Client: My target is dihydrofolate reductase from Micrococcales: MQRGFEQRLTLVAAMGTNRVIGADGDMPWHLSDDLKRFKALTTGGTMIMGRGTWDSIGRALPGRTTVVVTRDRTWSAPGAVVAHSLAEALAGAPDGELFVVGGGEIYAQTIDLADRLELTLVDQAPEGETVFPEVDPARWHETAREQRDGFAWVTYERS

The starting design is this minibinder: SKEEEKKRLEDKLFLLTMMHARYKRLIKRMKKRGASKKTIKEAERMAKKIEEKIEVIEKALEELEQ

Here is the predicted structure of the unmutated complex.
């Protein structure tokens, strides 16, 4: 997919040392701190997500625009802007920063278009089938790290 | 002020919504791993309490917007 948009695109994700995403229940880090960071990153911007991530959250989060990418042309939900492709989602997004917040298919399709990765790296290797794409060190360099007990918040920018 | 109270409620709604989502994922994993029915029911009770708090806040936000 080619870039058809000018906004900064950031992927926001939490993963284990094995890059597994979406496996929260055995992780010992302070949940409220990570949620507060997620809130601070995305407030005022546009969140882009797949249907699975929407279903997991269950409602639109206040203070930001939520775009849900789905092939189901009959699907809608209160507070969601529906797009039927990632290209449609990106081309139609309002001004301001764009945040991809999952799931794995959406991360895989967008990492090559992204300008920045905001990652929570958890010092665990949980079981799971869904993984975040490899962060290629030839294409991405770490620009910030905030170490906590059992996890770190790490920023990568495109090299 | 009315704007300050709205902000406070929206912040709380955000955090509760995300916490609820994480509880639902935890419950799914417990069922997959074969956790006891008692453990699963307790987690489901916690998720329901969070959902009830969400509903209260949503109603408060609706009233504030009037």
């Amino acid at each position: 997919m080619q870039r058809g948009f000018e906004q900064r695109l950031t992927l926001v994700a939490a993963m284990g040392t094995n890059r597994v995403i979406g496996a929260d229940g055995d992780m010992p880090w302070h949940l409220s701190d990570d949620l507060k960071r997620f809130k601070a990153l995305t407030t005022g911007g546009t969140m882009i997500m797949g249907r699975g991530t929407w279903d997991s959250i269950g409602r639109a989060l206040p203070g930001r625009t939520t775009v849900v990418v789905t092939r189901d042309r009959t699907w809608s939900a209160p507070g969601a802007v529906v797009a039927h492709s990632l290209a449609e989602a990106l081309a139609g997004a309002p001004d301001g920063e764009l945040f991809v917040v999952g799931g794995g298919e959406i991360y895989a399709q967008t990492i090559d278009l992204a300008d920045r990765l905001e990652l929570t790296l958890v010092d665990q290797a949980p079981e799971g089938e869904t993984v975040f794409p490899e962060v290629d060190p030839a294409r991405w360099h770490e620009t910030a790290r905030e170490q906590r007990d059992g996890f770190a918040w790490v920023t990568y920018e495109r090299s | 002020s009315k704007e300050e109270e709205k902000k406070r409620l929206e912040d709380k709604l955000f955090l509760l919504t995300m916490m609820h989502a994480r509880y639902k994922r935890l419950i799914k994993r417990m069922k997959k791993r074969g956790a006891s029915k008692k453990t699963i029911k307790e987690a489901e009770r916690m998720a329901k309490k969070i959902e009830e708090k969400i509903e209260v806040i949503e109603k408060a936000l609706e009233e504030l917007e009037q």

How does it sit?

Consultant: Its first helix does most of the work. Binder F14, L15, T17 and M18 cover a largely hydrophobic target patch around L35, F38, I57 and L61. On one side, binder D11 pairs with target K39; on the other, binder R22, R25 and R33 reach the target's acidic residues. The second helix meets target R59 through I54 and E58. These structures are computed rather than measured, as is every effect, which comes from comparing how a structure prediction model rates the interfaces.

Client: Take a binder mutant with D11H, R25L and I54N. D11 forms a salt bridge with target K39, R25 bonds to target D24 and S56, and I54 rests against target R59.

Consultant: Together they are predicted to destabilize the complex severely, and no reliable pose emerges. Losing salt bridges may contribute, but this mutant alone cannot assign blame. The starting design remains the running best.

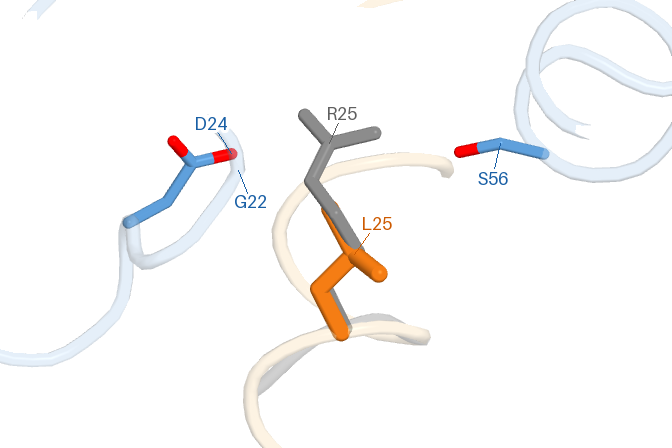
R25L, overlaid on the earlier design's pose near target G22, D24 and S56, with the old side chain gray, the new one orange and target residues blue. Here and below, any dashes link polar atoms that lie close in one sampled model; the text counts only contacts that most of the models share.

Client: What about R25K, R29Q and R33I? Besides R25's bonds, that affects R29 against target A23 and R33's salt bridge to target D26.

Consultant: Predicted binding is essentially unchanged, so they are not kept. K25 hydrogen-bonds to the backbone of target G22, while Q29 and I33 only graze target E127. The original salt bridges here appear replaceable, though gains and losses could be cancelling.

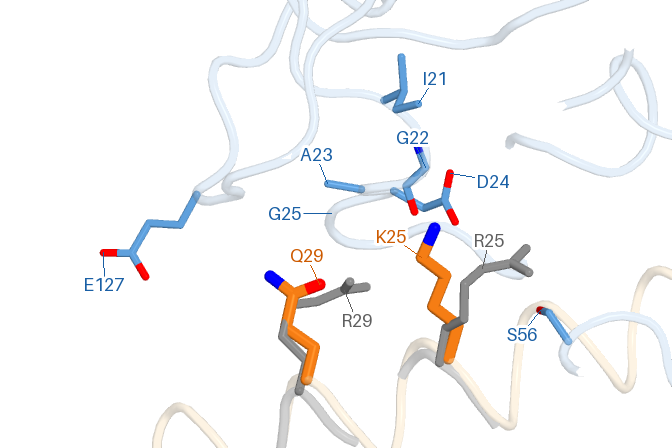
R25K and R29Q near target G22, A23, D24, S56 and E127.

Client: And M19I? M19 only brushes target L35.

Consultant: The calculation is indifferent, and M19 stays. I19 has no lasting target contact, and binder L15 loses its contact with target L35. The methionine probably contributes little directly.

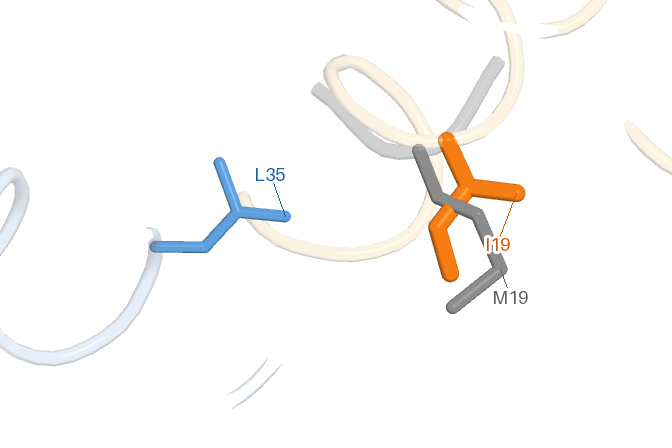
M19I beside target L35.

Client: M18 nestles among target L35, F38, I57 and L61. How does M18Y fare?

Consultant: It is strongly disfavored by the calculation, with no dependable placement of the binder. Methionine can bend to fit a hydrophobic hollow, whereas tyrosine's rigid ring and polar hydroxyl probably cannot be accommodated there.

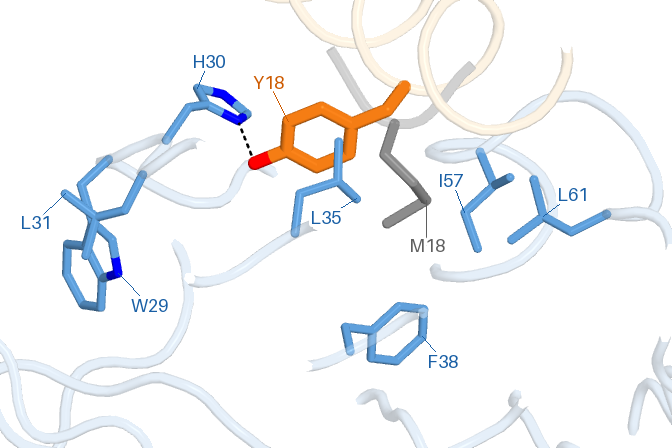
M18Y among target residues including L35, F38, I57 and L61.

Client: F14 lies against target F38, K39, L61 and R64. What does F14W do?

Consultant: Predicted binding is reduced, and the pose becomes uncertain. Tryptophan is still aromatic, so I suspect that its larger ring system fits poorly in the space phenylalanine occupies.

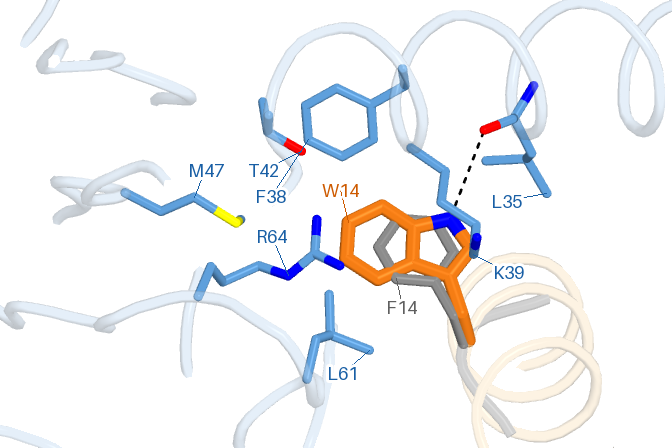
F14W with target F38, K39, L61, R64 and their neighbors.

Client: Suppose D11H comes alone, changing the residue that pairs with target K39.

Consultant: That is expected to hurt badly, again leaving no trustworthy pose. Histidine is mostly uncharged, so target K39 presumably loses its acidic partner while binder K7, another positive charge, remains nearby. This mutation could by itself account for the first mutant's result.

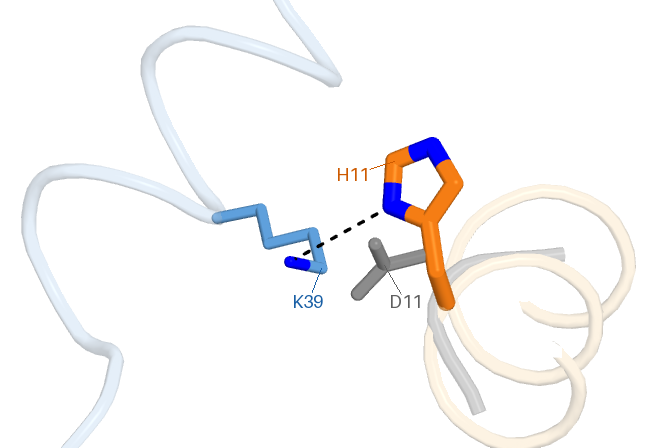
D11H beside target K39.

Client: On the second helix, I54 leans on target R59. How about I54V?

Consultant: Predicted binding stays about level, so I54 remains. Valine still reaches target R59, suggesting that the extra carbon matters little. A new hydrogen bond from binder R29 to the backbone of target G25 brings no evident benefit.

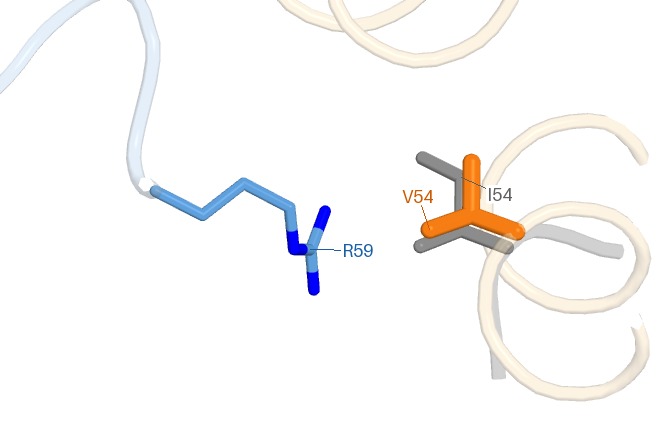
I54V beside target R59.

Client: R25E reverses the charge of the residue that bonds to target D24 and S56. What happens?

Consultant: It is predicted to stabilize the complex, and this mutant becomes the running best. E25 barely reaches target G22 and loses both bonds, so its contacts don't explain the gain. One possibility is that an acid eases repulsion in a stretch of the binder crowded with arginines and lysines.

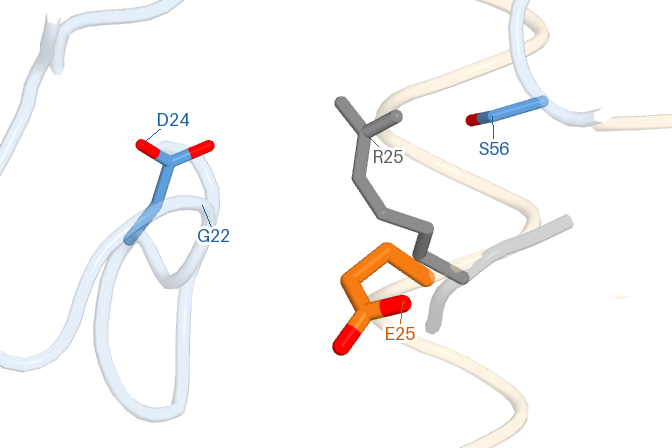
R25E near target G22, D24 and S56.

Client: In that design, L15 touches target L35, K36 and K39. What about L15V?

Consultant: The calculation disfavors it. Valine retains only target K39, and binder R29 loses a hydrogen bond to the backbone of target E127. The shorter side chain probably cannot span the face of this target helix as leucine does.

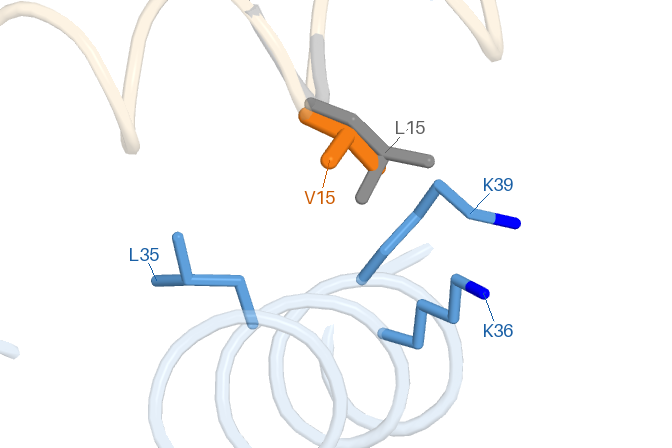
L15V with target L35, K36 and K39.

Client: R33 still has its salt bridge to target D26. How does R33F compare?

Consultant: Predicted binding is improved, so the running best now carries R25E and R33F. The ring lies against target E127 and G128, and binder A21 gains contact with target I57. Glycine leaves the loop's backbone exposed, which plausibly suits a flat ring.

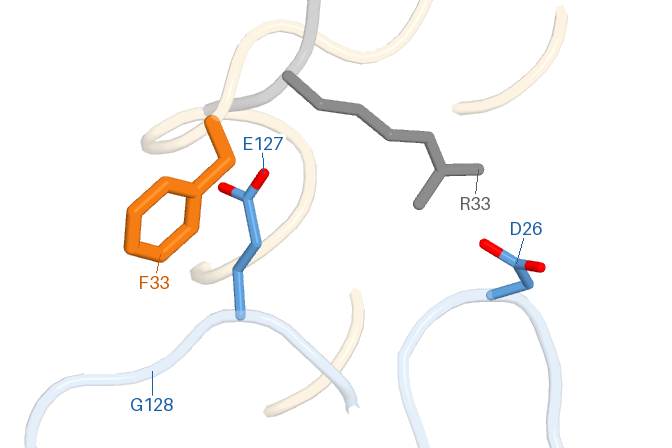
R33F near target D26, E127 and G128.

Client: And F33V, at that contact with target E127 and G128?

Consultant: This is expected to hurt, so F33 stays. Valine scarcely touches target E127, and binder A21 loses target I57. Isoleucine also only grazes this loop, so hydrophobic character alone seems insufficient without the ring's reach.

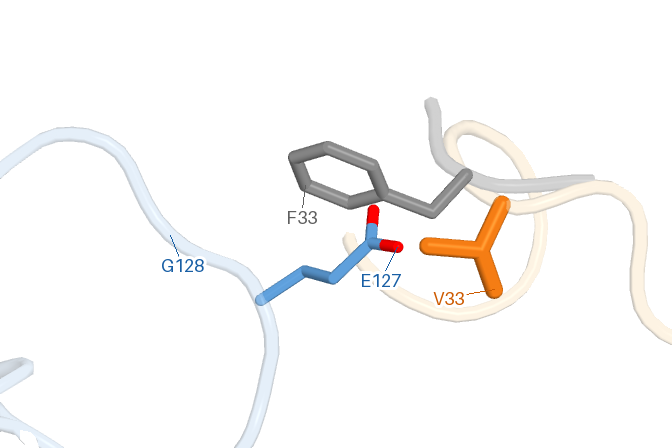
F33V beside target E127 and G128.

Client: E25 now makes just a glancing contact with target S56. What does E25Y do?

Consultant: Predicted binding is sharply reduced. Y25 settles against target D26 and the binder shifts, making new contacts with target R59 and P62. Meanwhile binder L15 loses target K36 and K39, and binder T17 loses target I57. The ring may gain its contact at the expense of the central packing.

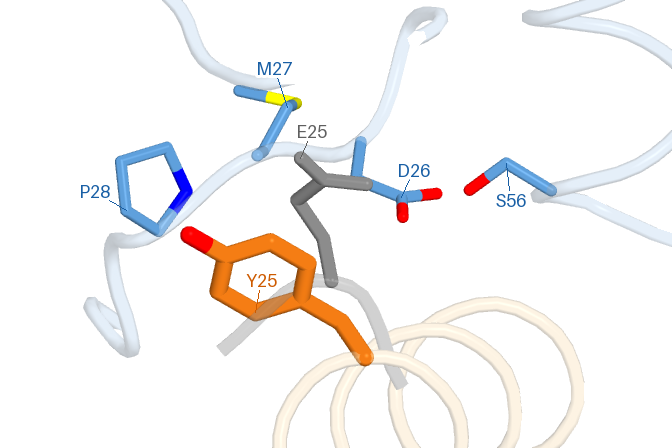
E25Y near target D26, M27, P28 and S56.

Client: E58 forms a salt bridge with target R59. What about E58S?

Consultant: It is expected to make little difference and is not carried forward. Serine hardly reaches target R59, so the bridge seems dispensable, perhaps because water competes well for charges at the interface's edge.

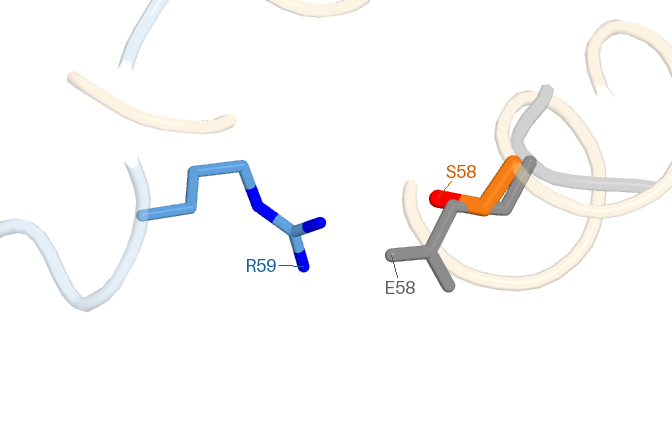
E58S beside target R59.

Client: Consider F14M, R22Y and R29Q together. F14 contacts target F38, K39, L61 and R64. R22 pairs with target D34 and lies along L31 and L35, while R29 skims the target loops around G22 and E127.

Consultant: The combination is heavily disfavored by the calculation. M14 keeps its predecessor's partners except target R64. Y22 touches target A23 and L31 but loses D34 and L35, and Q29 just brushes target E127. The losses at binder positions 14 and 22 are plausible causes, but cannot be separated.

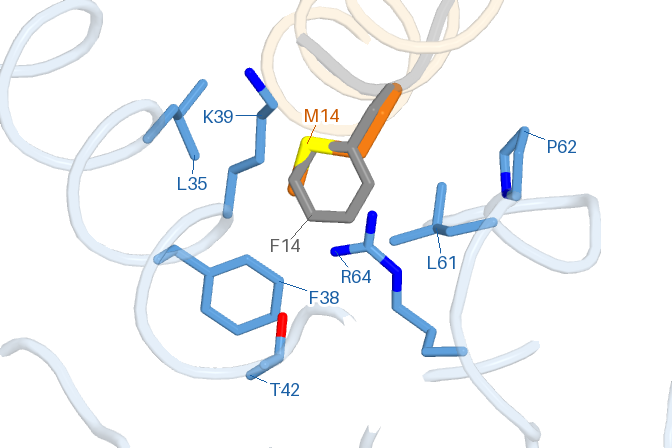
F14M with target F38, K39, L61, R64 and their neighbors.

Client: Back at L15, which spans target L35, K36 and K39, how does L15R fare?

Consultant: It is predicted to destabilize the complex. Arginine makes only faint contact with target L35 and K36, although binder K24 gains a hydrogen bond to the backbone of target D55. As with valine, lost packing is a likely cause, and a positive charge near the target's lysines may add to it.

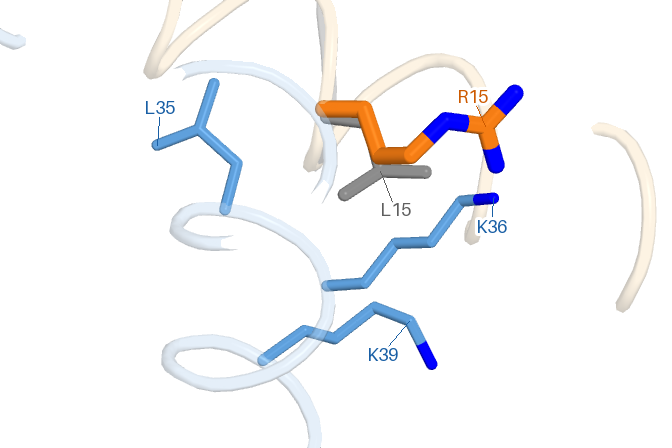
L15R with target L35, K36 and K39.

Client: What of D11E, F14R and M18K? D11 pairs with target K39, while F14 and M18 share the patch around target F38 and L61.

Consultant: They are expected to hurt greatly, and no convincing pose is found. Burying positive charges on a hydrophobic patch bordered by target K39 and R64 is probably costly. D11E preserves the charge, but its own effect is hidden here.

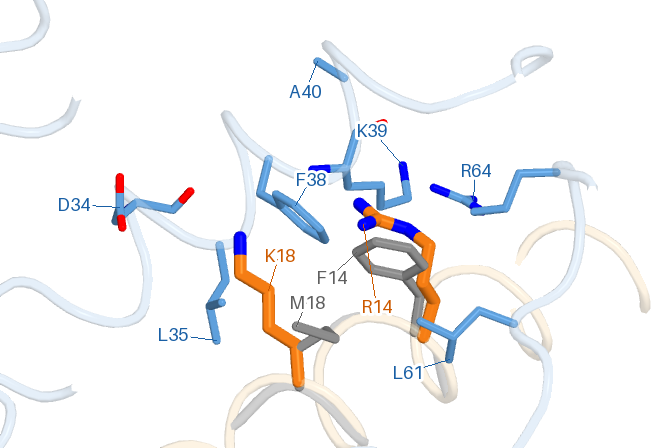
F14R and M18K, overlaid on the earlier design's pose, near target L35, F38, K39, L61 and R64.

Client: In the running best, M19 rests on target L35. What about M19N?

Consultant: Predicted binding falls steeply. N19 barely meets target L35, and the binder shifts much as with E25Y, loosening the hold of its L15 and T17. Since isoleucine is tolerated without steady contact, lost packing at position 19 is an incomplete explanation. Asparagine's poor fit in helices may matter.

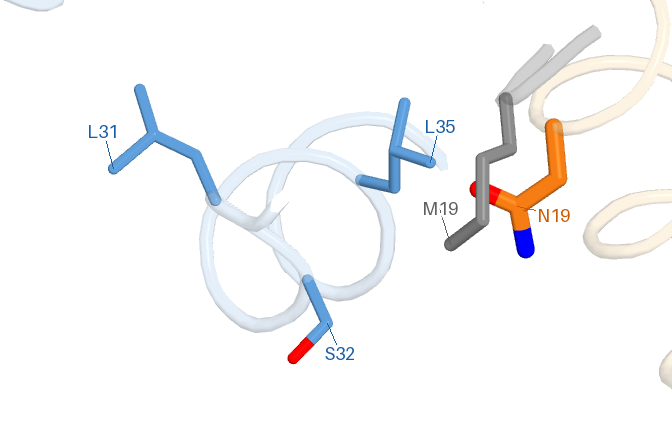
M19N near target L31, S32 and L35.

Client: Take M19E, H20G and E58L together. M19 touches target L35, H20 has no persistent target contact, and E58 pairs with target R59.

Consultant: This mutant is favored by the calculation and becomes the running best, with all three mutations added. E19 still lies against target L35, G20 makes no steady contact, and L58 only grazes target R59. Binder E25 now sits against target S56. These modest changes don't clearly explain the gain, and no single mutation can take credit.

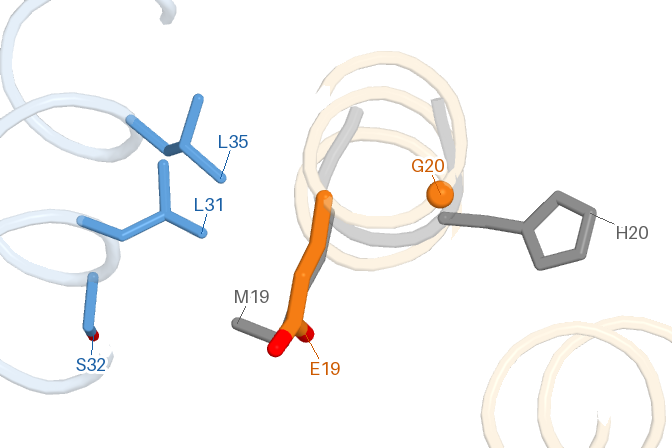
M19E and H20G near target L31, S32 and L35.

Client: And T17S, E19A and E25Q? T17 contacts target I57, R59 and L61, with a hydrogen bond to R59. E19 touches target L35, and E25 hydrogen-bonds to target S56.

Consultant: Predicted binding hardly moves, so the running best stands. S17 keeps the hydrogen bond and the contact with target L61. A19 lightly touches target L31 and L35, Q25 just reaches target S56, and binder L13 gains target R59. Neither glutamate appears essential in this combination.

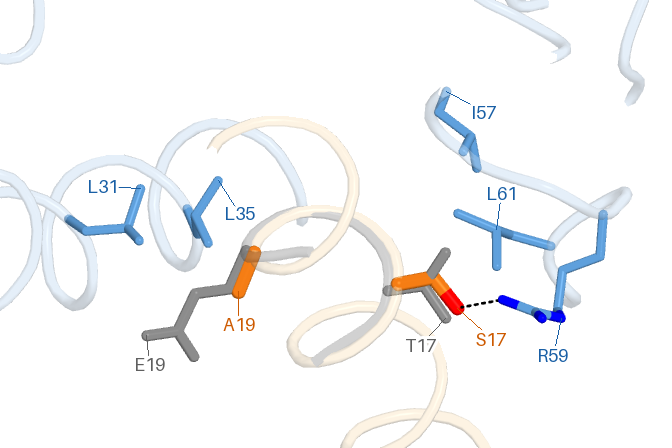
T17S and E19A with target L31, L35, I57, R59 and L61.

Client: Which design is best overall?

Consultant: The one carrying M19E, H20G, R25E, R33F and E58L. Its predicted binding is much improved over the start, and its interface is modelled with confidence. Its sequence is: SKEEEKKRLEDKLFLLTMEGARYKELIKRMKKFGASKKTIKEAERMAKKIEEKIEVILKALEELEQ

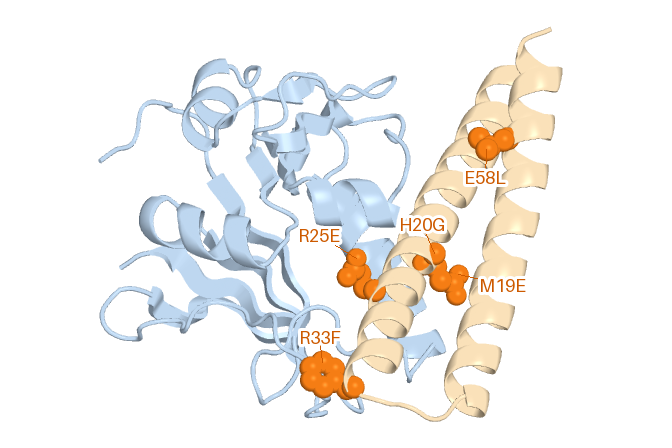
The whole final complex, with the target pale blue, the binder pale orange and side chains that differ from the start as orange spheres.

Client: So what does this target want from a binder?

Consultant: The predictions favor a helix with a closely fitted hydrophobic center: phenylalanine at binder position 14, leucine at 15 and methionine at 18, covering target L35, F38, I57 and L61 and the neighboring lysines. They favor aspartate at 11 to pair with target K39. The best design also retains a hydroxyl at 17 for target R59 and arginine at 22 for target D24 and D34, though neither is tested in isolation.

Farther along, they favor phenylalanine at 33 against target E127 and G128, and glutamate over arginine at 25, near target S56. Positions 54 and 58 appear more forgiving, and a salt bridge is not automatically worth keeping.

The calculations argue against larger rings at 14 or 18, positive charges in the hydrophobic center, valine at 15 or 33, histidine at 11, asparagine at 19 and tyrosine at 25.